# Editing a minibinder against olive S-protein homolog 2-like

The starting design is an 84-residue minibinder that lays a short strand along a strand of its target, S-protein homolog 2-like from Olea europaea var. sylvestris. Its second helix rests on a largely aromatic sheet surface, while its first helix reaches lysines and loops. All structures and outcomes here are model predictions, not laboratory measurements.

Target sequence: MRTDYKHERSLSVLEIKATRYIFIAPPLLNLPHIVTSCHFTKKYSVYVFNNLPPQSLLMLHCASKDDDLGNHTLTYSREFDWEFCDSLFGNTLFFCTLGWGSKKQSFDVFNSKWGKRECDGGASFWLAKSDGIYFQNLNEQAFKKYDWQ

Starting binder: MRRRRNRSEFDELVEDLFEIEFDRFFEENFFPHREHGGGRVHVRSSGRTFEEVLEYWREKMRRKERFFEENFDEFEEEVRRLLQ

Predicted starting complex, target first:
Amino acid sequence: MRTDYKHERSLSVLEIKATRYIFIAPPLLNLPHIVTSCHFTKKYSVYVFNNLPPQSLLMLHCASKDDDLGNHTLTYSREFDWEFCDSLFGNTLFFCTLGWGSKKQSFDVFNSKWGKRECDGGASFWLAKSDGIYFQNLNEQAFKKYDWQ
Amino acid sequence: MRRRRNRSEFDELVEDLFEIEFDRFFEENFFPHREHGGGRVHVRSSGRTFEEVLEYWREKMRRKERFFEENFDEFEEEVRRLLQ
């Protein structure tokens, strides 16, 4: 893959000098207004979709240790999403409770300890369907990860 | 389990930092400025369907790959300058 080749080439340059500059955010561009977050860690987006039948309402509540994202109600085919920077120590965890009628399920939607494969491309997609809750990243088809309870 | 048992933790750190800086470089040049909320989390609720959001991300990735091809030498030179 061209990305892998160029990444390895640049990695050699960075390895020679990296110890002295790893923790300093380089001003790599002519963008002087660097917003404070995500400079040293990856940015991620998580999406939750109501893919239930028409007229179905999806209730959701998502949170991490430090952030409560609130209670939301999604109408047919609508979504709720957020973006965030991973922590410097790779210990970010978000979890959600989803509800549809008398059914519900609680589960983790992001964990820093998951491999790059599960969060490839920086986006994760969770789909609430009538037969369960599906997960997908950018490069793979959705698969059912949880049943409704 | 990682398949990189023969790579040092230092090599992995350098690789991760390079990817982080490149992704930030790309986003700052190719997308409108997006305000991060009062902290490290920014919440949205859009009217987009799953198919629309998926296509947005796939196009973003295609543009990132093209941007990488067009700007790799410039990015590498800038990193070298900053490490001097």
């Amino acid at each position: 893959m061209r990305t892998d080749y160029k990444h390895e080439r640049s990695l050699s340059v960075l390895e020679i000098k990296a110890t002295r500059y790893i923790f300093i955010a380089p001003p790599l561009l002519n963008l002087p207004h660097i917003v404070t977050s995500c400079h040293f860690t990856k940015k991620y987006s998580v999406y939750v979709f109501n893919n239930l039948p028409p007229q179905s309402l999806l209730m959701l509540h998502c949170a991490s240790k430090d952030d409560d994202l609130g209670n939301h109600t999604l109408t047919y085919s609508r979504e709720f999403d957020w973006e965030f920077c991973d922590s410097l120590f790779g210990n970010t965890l978000f979890f959600c409770t989803l509800g549809w009628g008398s059914k519900k399920q609680s589960f983790d939607v992001f964990n820093s300890k998951w491999g790059k494969r599960e969060c490839d491309g920086g986006a994760s997609f969770w789909l609430a369907k009538s037969d369960g809750i599906y997960f997908q990243n950018l490069n793979e088809q959705a698969f059912k990860k949880y049943d409704w309870q | 389990m990682r398949r990189r048992r023969n790579r040092s933790e230092f090599d992995e750190l350098v690789e991760d930092l390079f990817e982080i800086e490149f992704d930030r470089f790309f986003e700052e040049n190719f997308f409108p400025h997006r305000e991060h909320g009062g902290g490290r989390v920014h919440v949205r609720s859009s009217g987009r369907t799953f198919e629309e959001v998926l296509e947005y991300w796939r196009e973003k990735m295609r543009r990132k790959e093209r941007f990488f091809e067009e700007n790799f030498d410039e990015f590498e030179e800038e990193v070298r300058r900053l490490l001097q």

Binder H42 and R44 form backbone hydrogen bonds with target E83 and D81. On the second helix, binder F50, V53, L54 and W57 cover the patch around target Y47, F49 and F125. Edited positions always belong to the binder, and the starting design is the first running best.

## Candidate 1

Editing F to I at position 10, F to A at position 18 and M to Y at position 61 leaves predicted affinity about level. The first helix gives up packing against target A18 and L14, while the second helix's new tyrosine meets target G121 and L138 as methionine did. The edits are not kept.

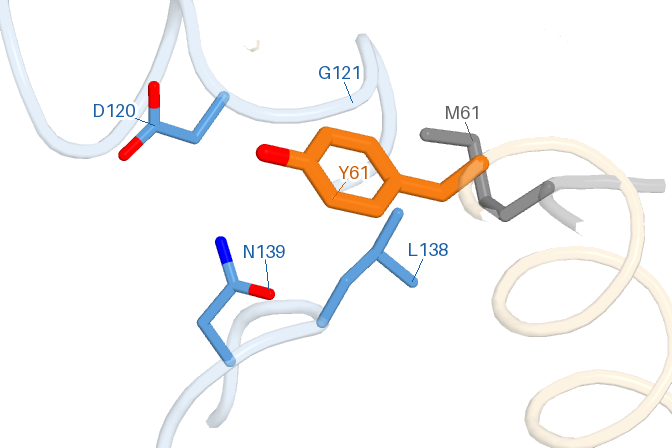
M to Y at position 61 near target G121 and L138, with the old side chain gray, the new one orange and target residues blue. The close-ups each come from a single predicted structure, whose polar contacts are dashed; a bond that most other predictions lack is treated as absent in the text.

## Candidate 2

Together, F to W at position 25, H to F at position 36 and S to Q at position 45 are expected to enhance affinity. In the binder's loops, F36 lies against target V35 and E83, which histidine only grazed. Binder Q45 exchanges a hydrogen bond to target E79's backbone for one to H72, and packs against F80. Position 25 loses target L28. Better loop packing may explain the gain, and all three edits enter the running best.

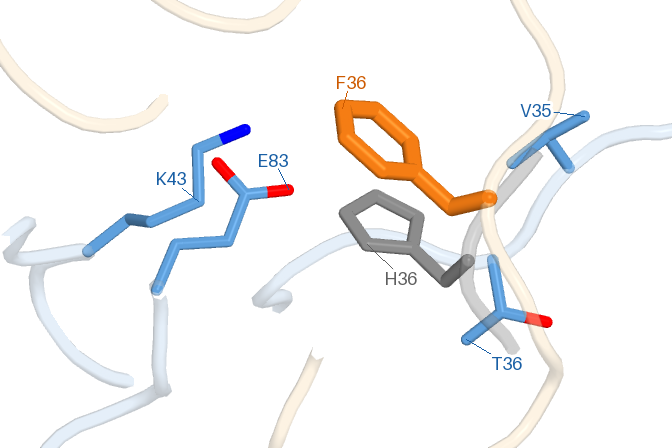
H to F at position 36 near target V35 and E83.

## Candidate 3

With V to I at position 43, F to Q at position 50 and N to D at position 71, expected affinity hardly moves. Binder Q50 loses the ring's packing against target F125, L127 and Q136 but hydrogen-bonds to N51, and binder D71 forms a salt bridge with target K17. Polar gains may offset lost packing. The running best stands.

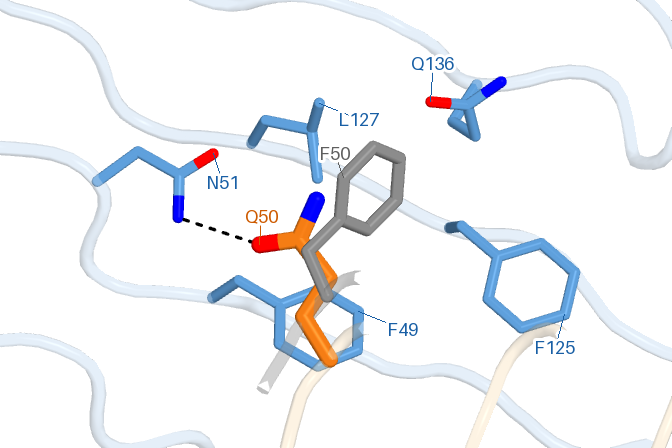
F to Q at position 50 near target F49, N51 and F125.

## Candidate 4

The edits E to Q at position 28, F to Y at position 36 and V to I at position 43 make little predicted difference and are not kept. The loop tyrosine moves from target V35 and E83 to S37. On the strand, isoleucine, branched and nonpolar like valine, retains target L69 and F80 but loses W82.

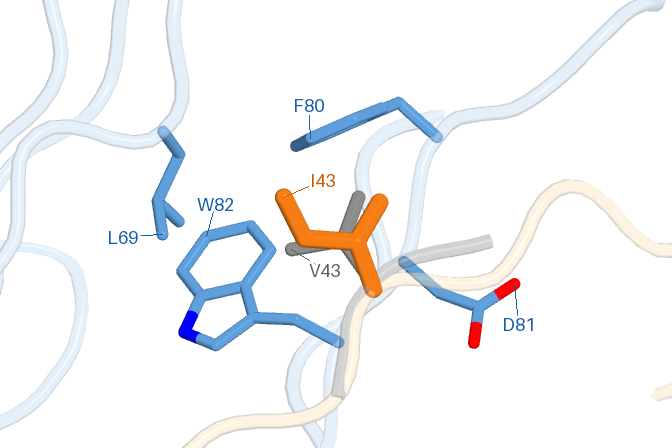
V to I at position 43 near target L69, F80 and W82.

## Candidate 5

Changing V to H at position 41, V to Y at position 43 and S to Y at position 46 is expected to reduce affinity. Position 41 loses target D67 and W82, position 43 retains only F80, and position 46 loses its hydrogen bonds to E79. Binder H42 also unpairs from target E83, suggesting that the bulkier side chains together unsettle the strand.

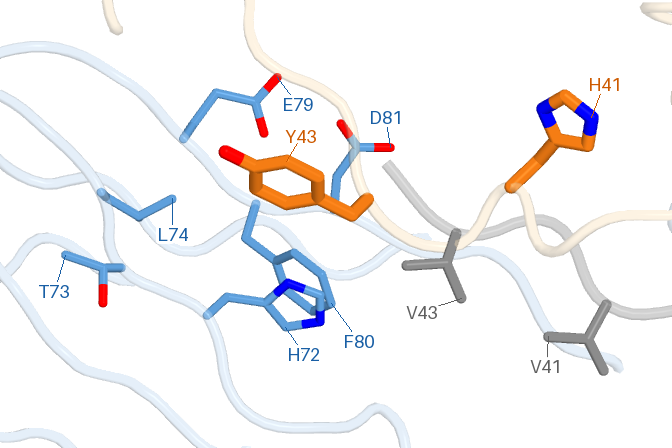
V to Y at position 43 and V to H at position 41, with target H72, F80 and D81.

## Candidate 6

Lower affinity is expected from R to W at position 40, R to N at position 44 and S to K at position 46. The arginines' salt bridges to target D67 and D81 disappear, as do serine's hydrogen bonds to E79. A new bridge from binder R48 to target E79 apparently cannot make up for these losses along the acidic edge.

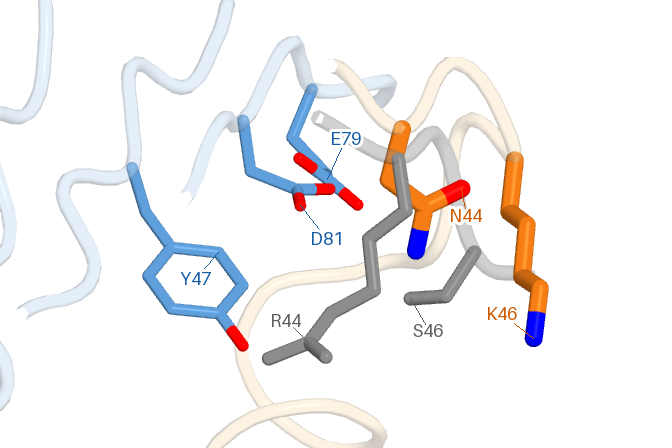
R to N at position 44 and S to K at position 46 near target E79 and D81.

## Candidate 7

Combining E to F at position 19, V to Y at position 43 and N to L at position 71 is expected to leave affinity similar. This time the strand tyrosine keeps target L69, F80 and W82 and adds H72, so a ring seems able to fit here. The other edited residues only skim the target. The running best is unchanged.

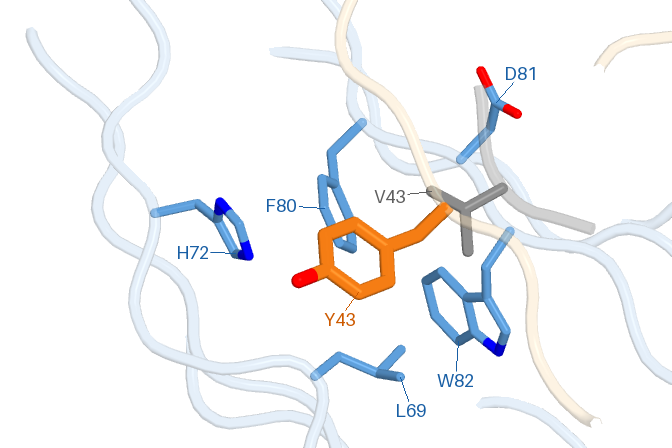
V to Y at position 43 near target L69, H72, F80 and W82.

## Candidate 8

Here G to V at position 37, V to D at position 41 and V to A at position 53 are expected to reduce affinity. The strand aspartate loses target D67 and W82, plausibly because a negative charge suits neither an acid nor a ring. On the second helix, alanine scarcely reaches target Y47, F49 and F125, which valine covered.

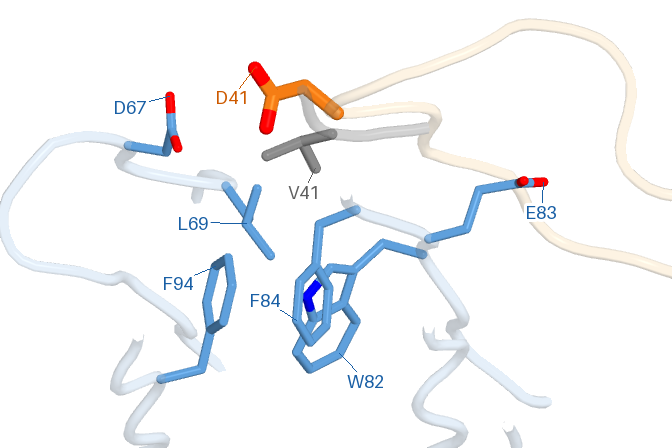
V to D at position 41 near target D67 and W82.

## Candidate 9

Predicted affinity falls with V to A at position 53, K to I at position 64 and E to Y at position 74. Alanine retains target Y47 but loses F49 and F125, while neither of the other new residues makes lasting contact. Poorer coverage of the aromatic patch is a likely cause.

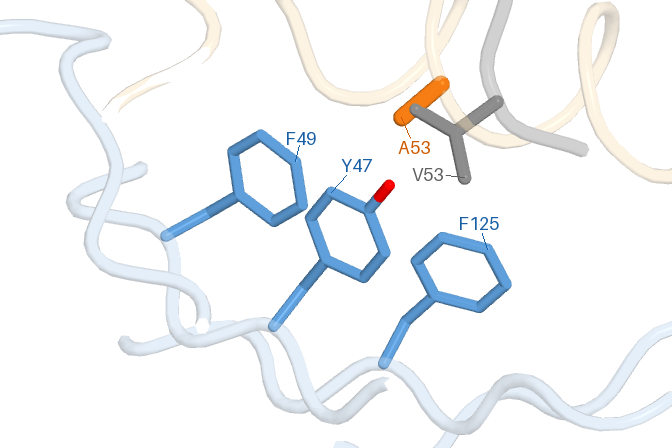
V to A at position 53 near target Y47, F49 and F125.

## Candidate 10

Editing I to T at position 20, F to Y at position 36 and V to A at position 41 is expected to reduce affinity. Threonine preserves packing against target F40 and T41, and tyrosine moves to S37 as in candidate 4. Suspicion falls on the strand alanine, which seems too short to maintain valine's packing against target D67 and W82.

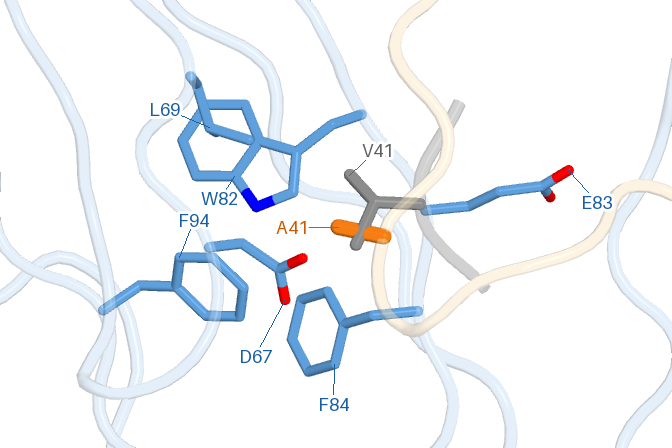
V to A at position 41 near target D67, W82 and F84.

## Candidate 11

The edits R to W at position 7, G to W at position 47 and T to W at position 49 are expected to reduce affinity sharply. The original loop residues lightly brush target K116, R78 and F49, respectively. The candidate cannot be placed reliably on the target, so contacts do not explain the result.

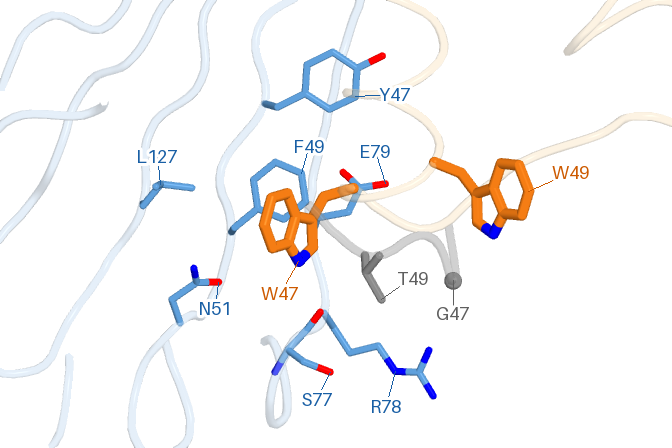
T to W at position 49 and G to W at position 47, overlaid on the earlier pose near target F49 and R78.

## Candidate 12

Changing F to L at position 18, D to N at position 23 and V to L at position 53 is expected to enhance affinity. Binder L53 meets the same target rings as valine, Y47, F49 and F125, and its longer side chain may fill the space better. Neither new first-helix residue holds a contact, but the pose shifts, adding packing against target C85, Q136 and I16. No edit is isolated, and all three join the running best.

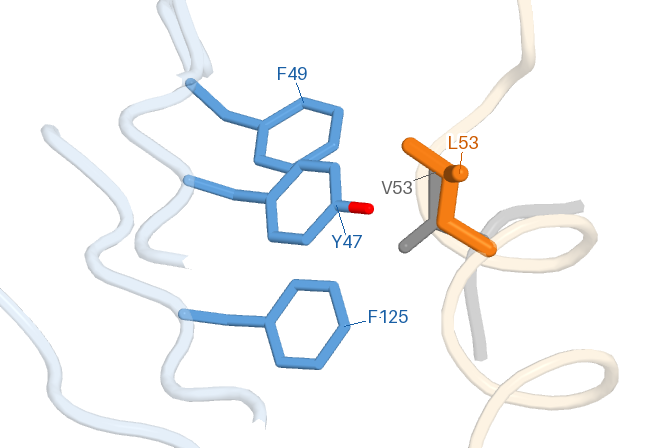
V to L at position 53 near target Y47, F49 and F125.

## Candidate 13

After E to D at position 15, R to K at position 24 and W to E at position 57, predicted affinity is much the same. Glutamate loses target S45 and G122 but preserves tryptophan's hydrogen bond to Y47 and its other packing, which may explain the tolerance. Binder K24 settles against target H39. The edits are not kept.

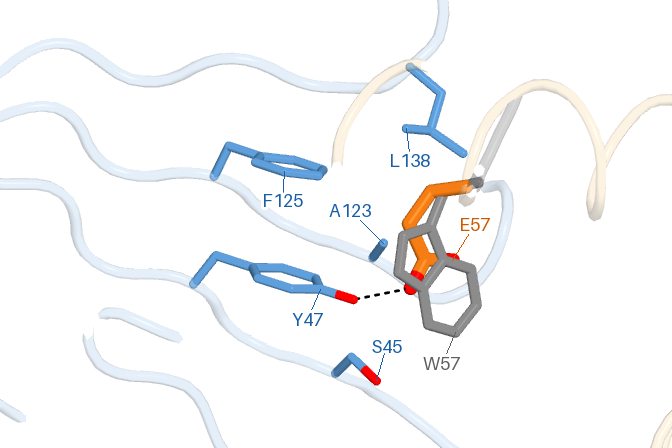
W to E at position 57 near target Y47, F125 and L138.

## Candidate 14

Together, G to A at position 38, Y to R at position 56 and W to E at position 57 are expected to reduce affinity greatly. Glutamate makes the same contacts as in candidate 13, pointing to the other edits or the combination. Position 56 has no stable contact before or after. Losing the flexible glycine may distort the loop, where binder R40 loses packing and a hydrogen bond with target C85.

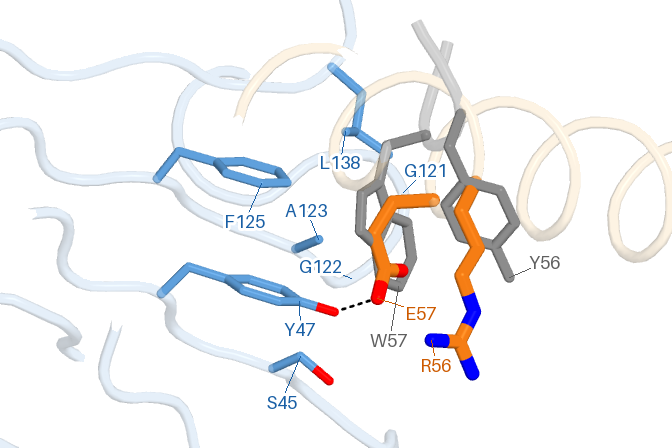
W to E at position 57 and Y to R at position 56, with target Y47 and F125.

## Candidate 15

With R to Q at position 7, E to S at position 21 and L to H at position 54, expected affinity drops steeply. Histidine keeps leucine's partners, target F125 and Q136, and adds a hydrogen bond to N137's backbone. However, the pose shifts, loosening contact with target T41 and C85. A polar ring may suit this patch poorly, though the cause is unclear.

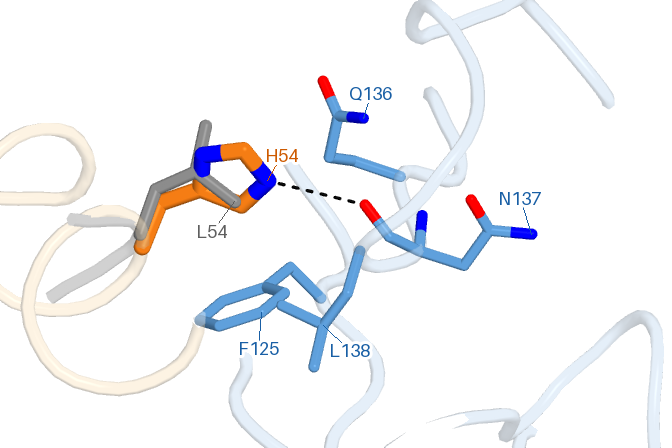
L to H at position 54 near target F125, Q136 and N137.

## Candidate 16

The edits R to K at position 40, Q to S at position 45 and F to Q at position 75 are expected to reduce affinity. Lysine rests against target D67 and gives up arginine's hydrogen bonds and packing with C85. The other positions lose only glancing contacts, so this loop anchor probably matters most.

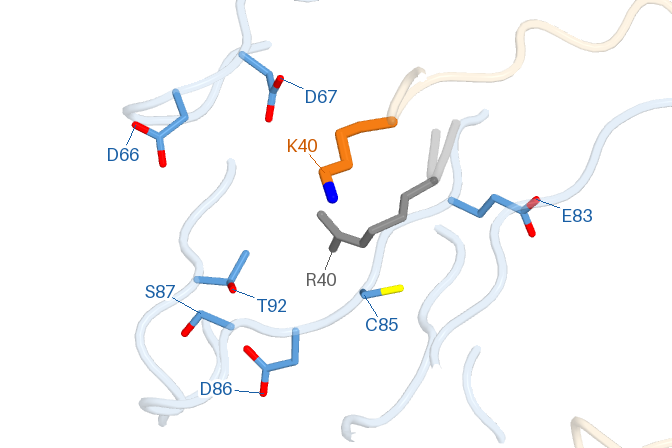
R to K at position 40 near target D67 and C85.

## Candidate 17

Editing R to Q at position 7, D to G at position 16 and E to Q at position 19 is expected to reduce affinity substantially. Both first-helix acids lose their salt bridges to target K42, and glycine may also weaken the helix. Removing the positive charge near target K116 apparently does not compensate.

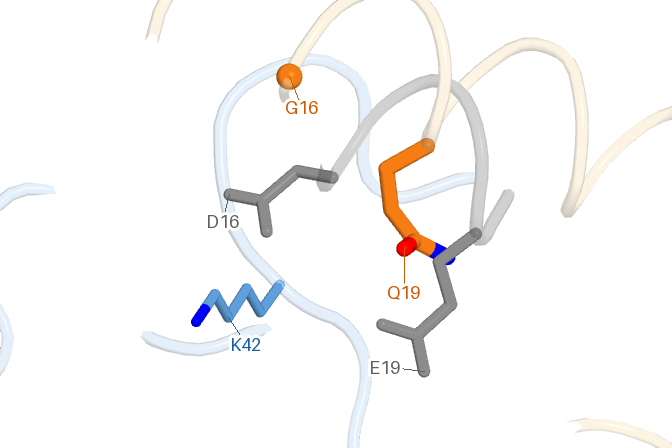
D to G at position 16 and E to Q at position 19 near target K42.

## Candidate 18

For V to L at position 43, Q to R at position 45 and E to S at position 70, the prediction is a large reduction in affinity. The strand leucine loses target F80, while arginine takes up that ring and hydrogen-bonds to E79's backbone. Position 70 stays out of contact. Packing against target V35, C85 and I16 also disappears, suggesting a poorer overall fit.

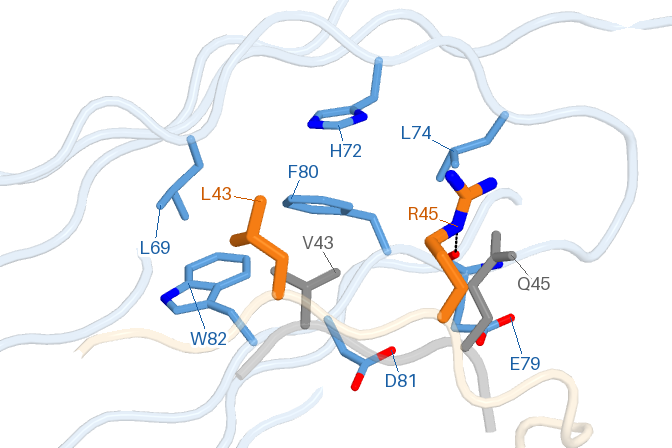
Q to R at position 45 and V to L at position 43 near target E79, F80 and W82.

## What the target wants from a binder

The overall best is candidate 12, which also carries the edits of candidate 2 and is expected to have far higher affinity than the start.

Final binder: MRRRRNRSEFDELVEDLLEIEFNRWFEENFFPHREFGGGRVHVRQSGRTFEELLEYWREKMRRKERFFEENFDEFEEEVRRLLQ

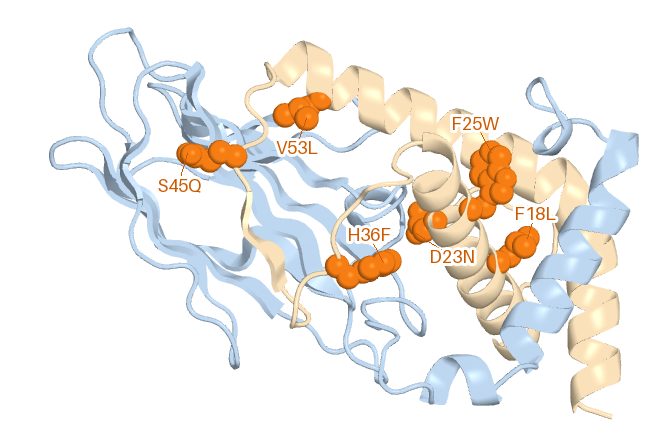
The final complex, with the target pale blue, the binder pale orange and side chains that differ from the start as orange spheres.

Because edits come in groups, preferences at single positions are inferences. The predictions favor a binder strand paired with target D81 and E83, with valine at position 41 and valine, isoleucine or possibly tyrosine at 43. Flanking it, they favor binder R40 against target C85, a small hydrogen-bonding serine at 46 against target E79, and the combination of an aromatic residue at 36 with glutamine at 45.

On the binder's helices, they favor leucines at 53 and 54 over the aromatic patch and acids at 16 and 19 beside target K42. Binder F50 and W57 pack broadly, yet each can accept a polar replacement in some settings.

The predictions disfavor candidates that shrink binder position 53, make 41 small or polar, place histidine at 54, replace R40 or S46, remove the acids facing target K42, or load the loops with tryptophan.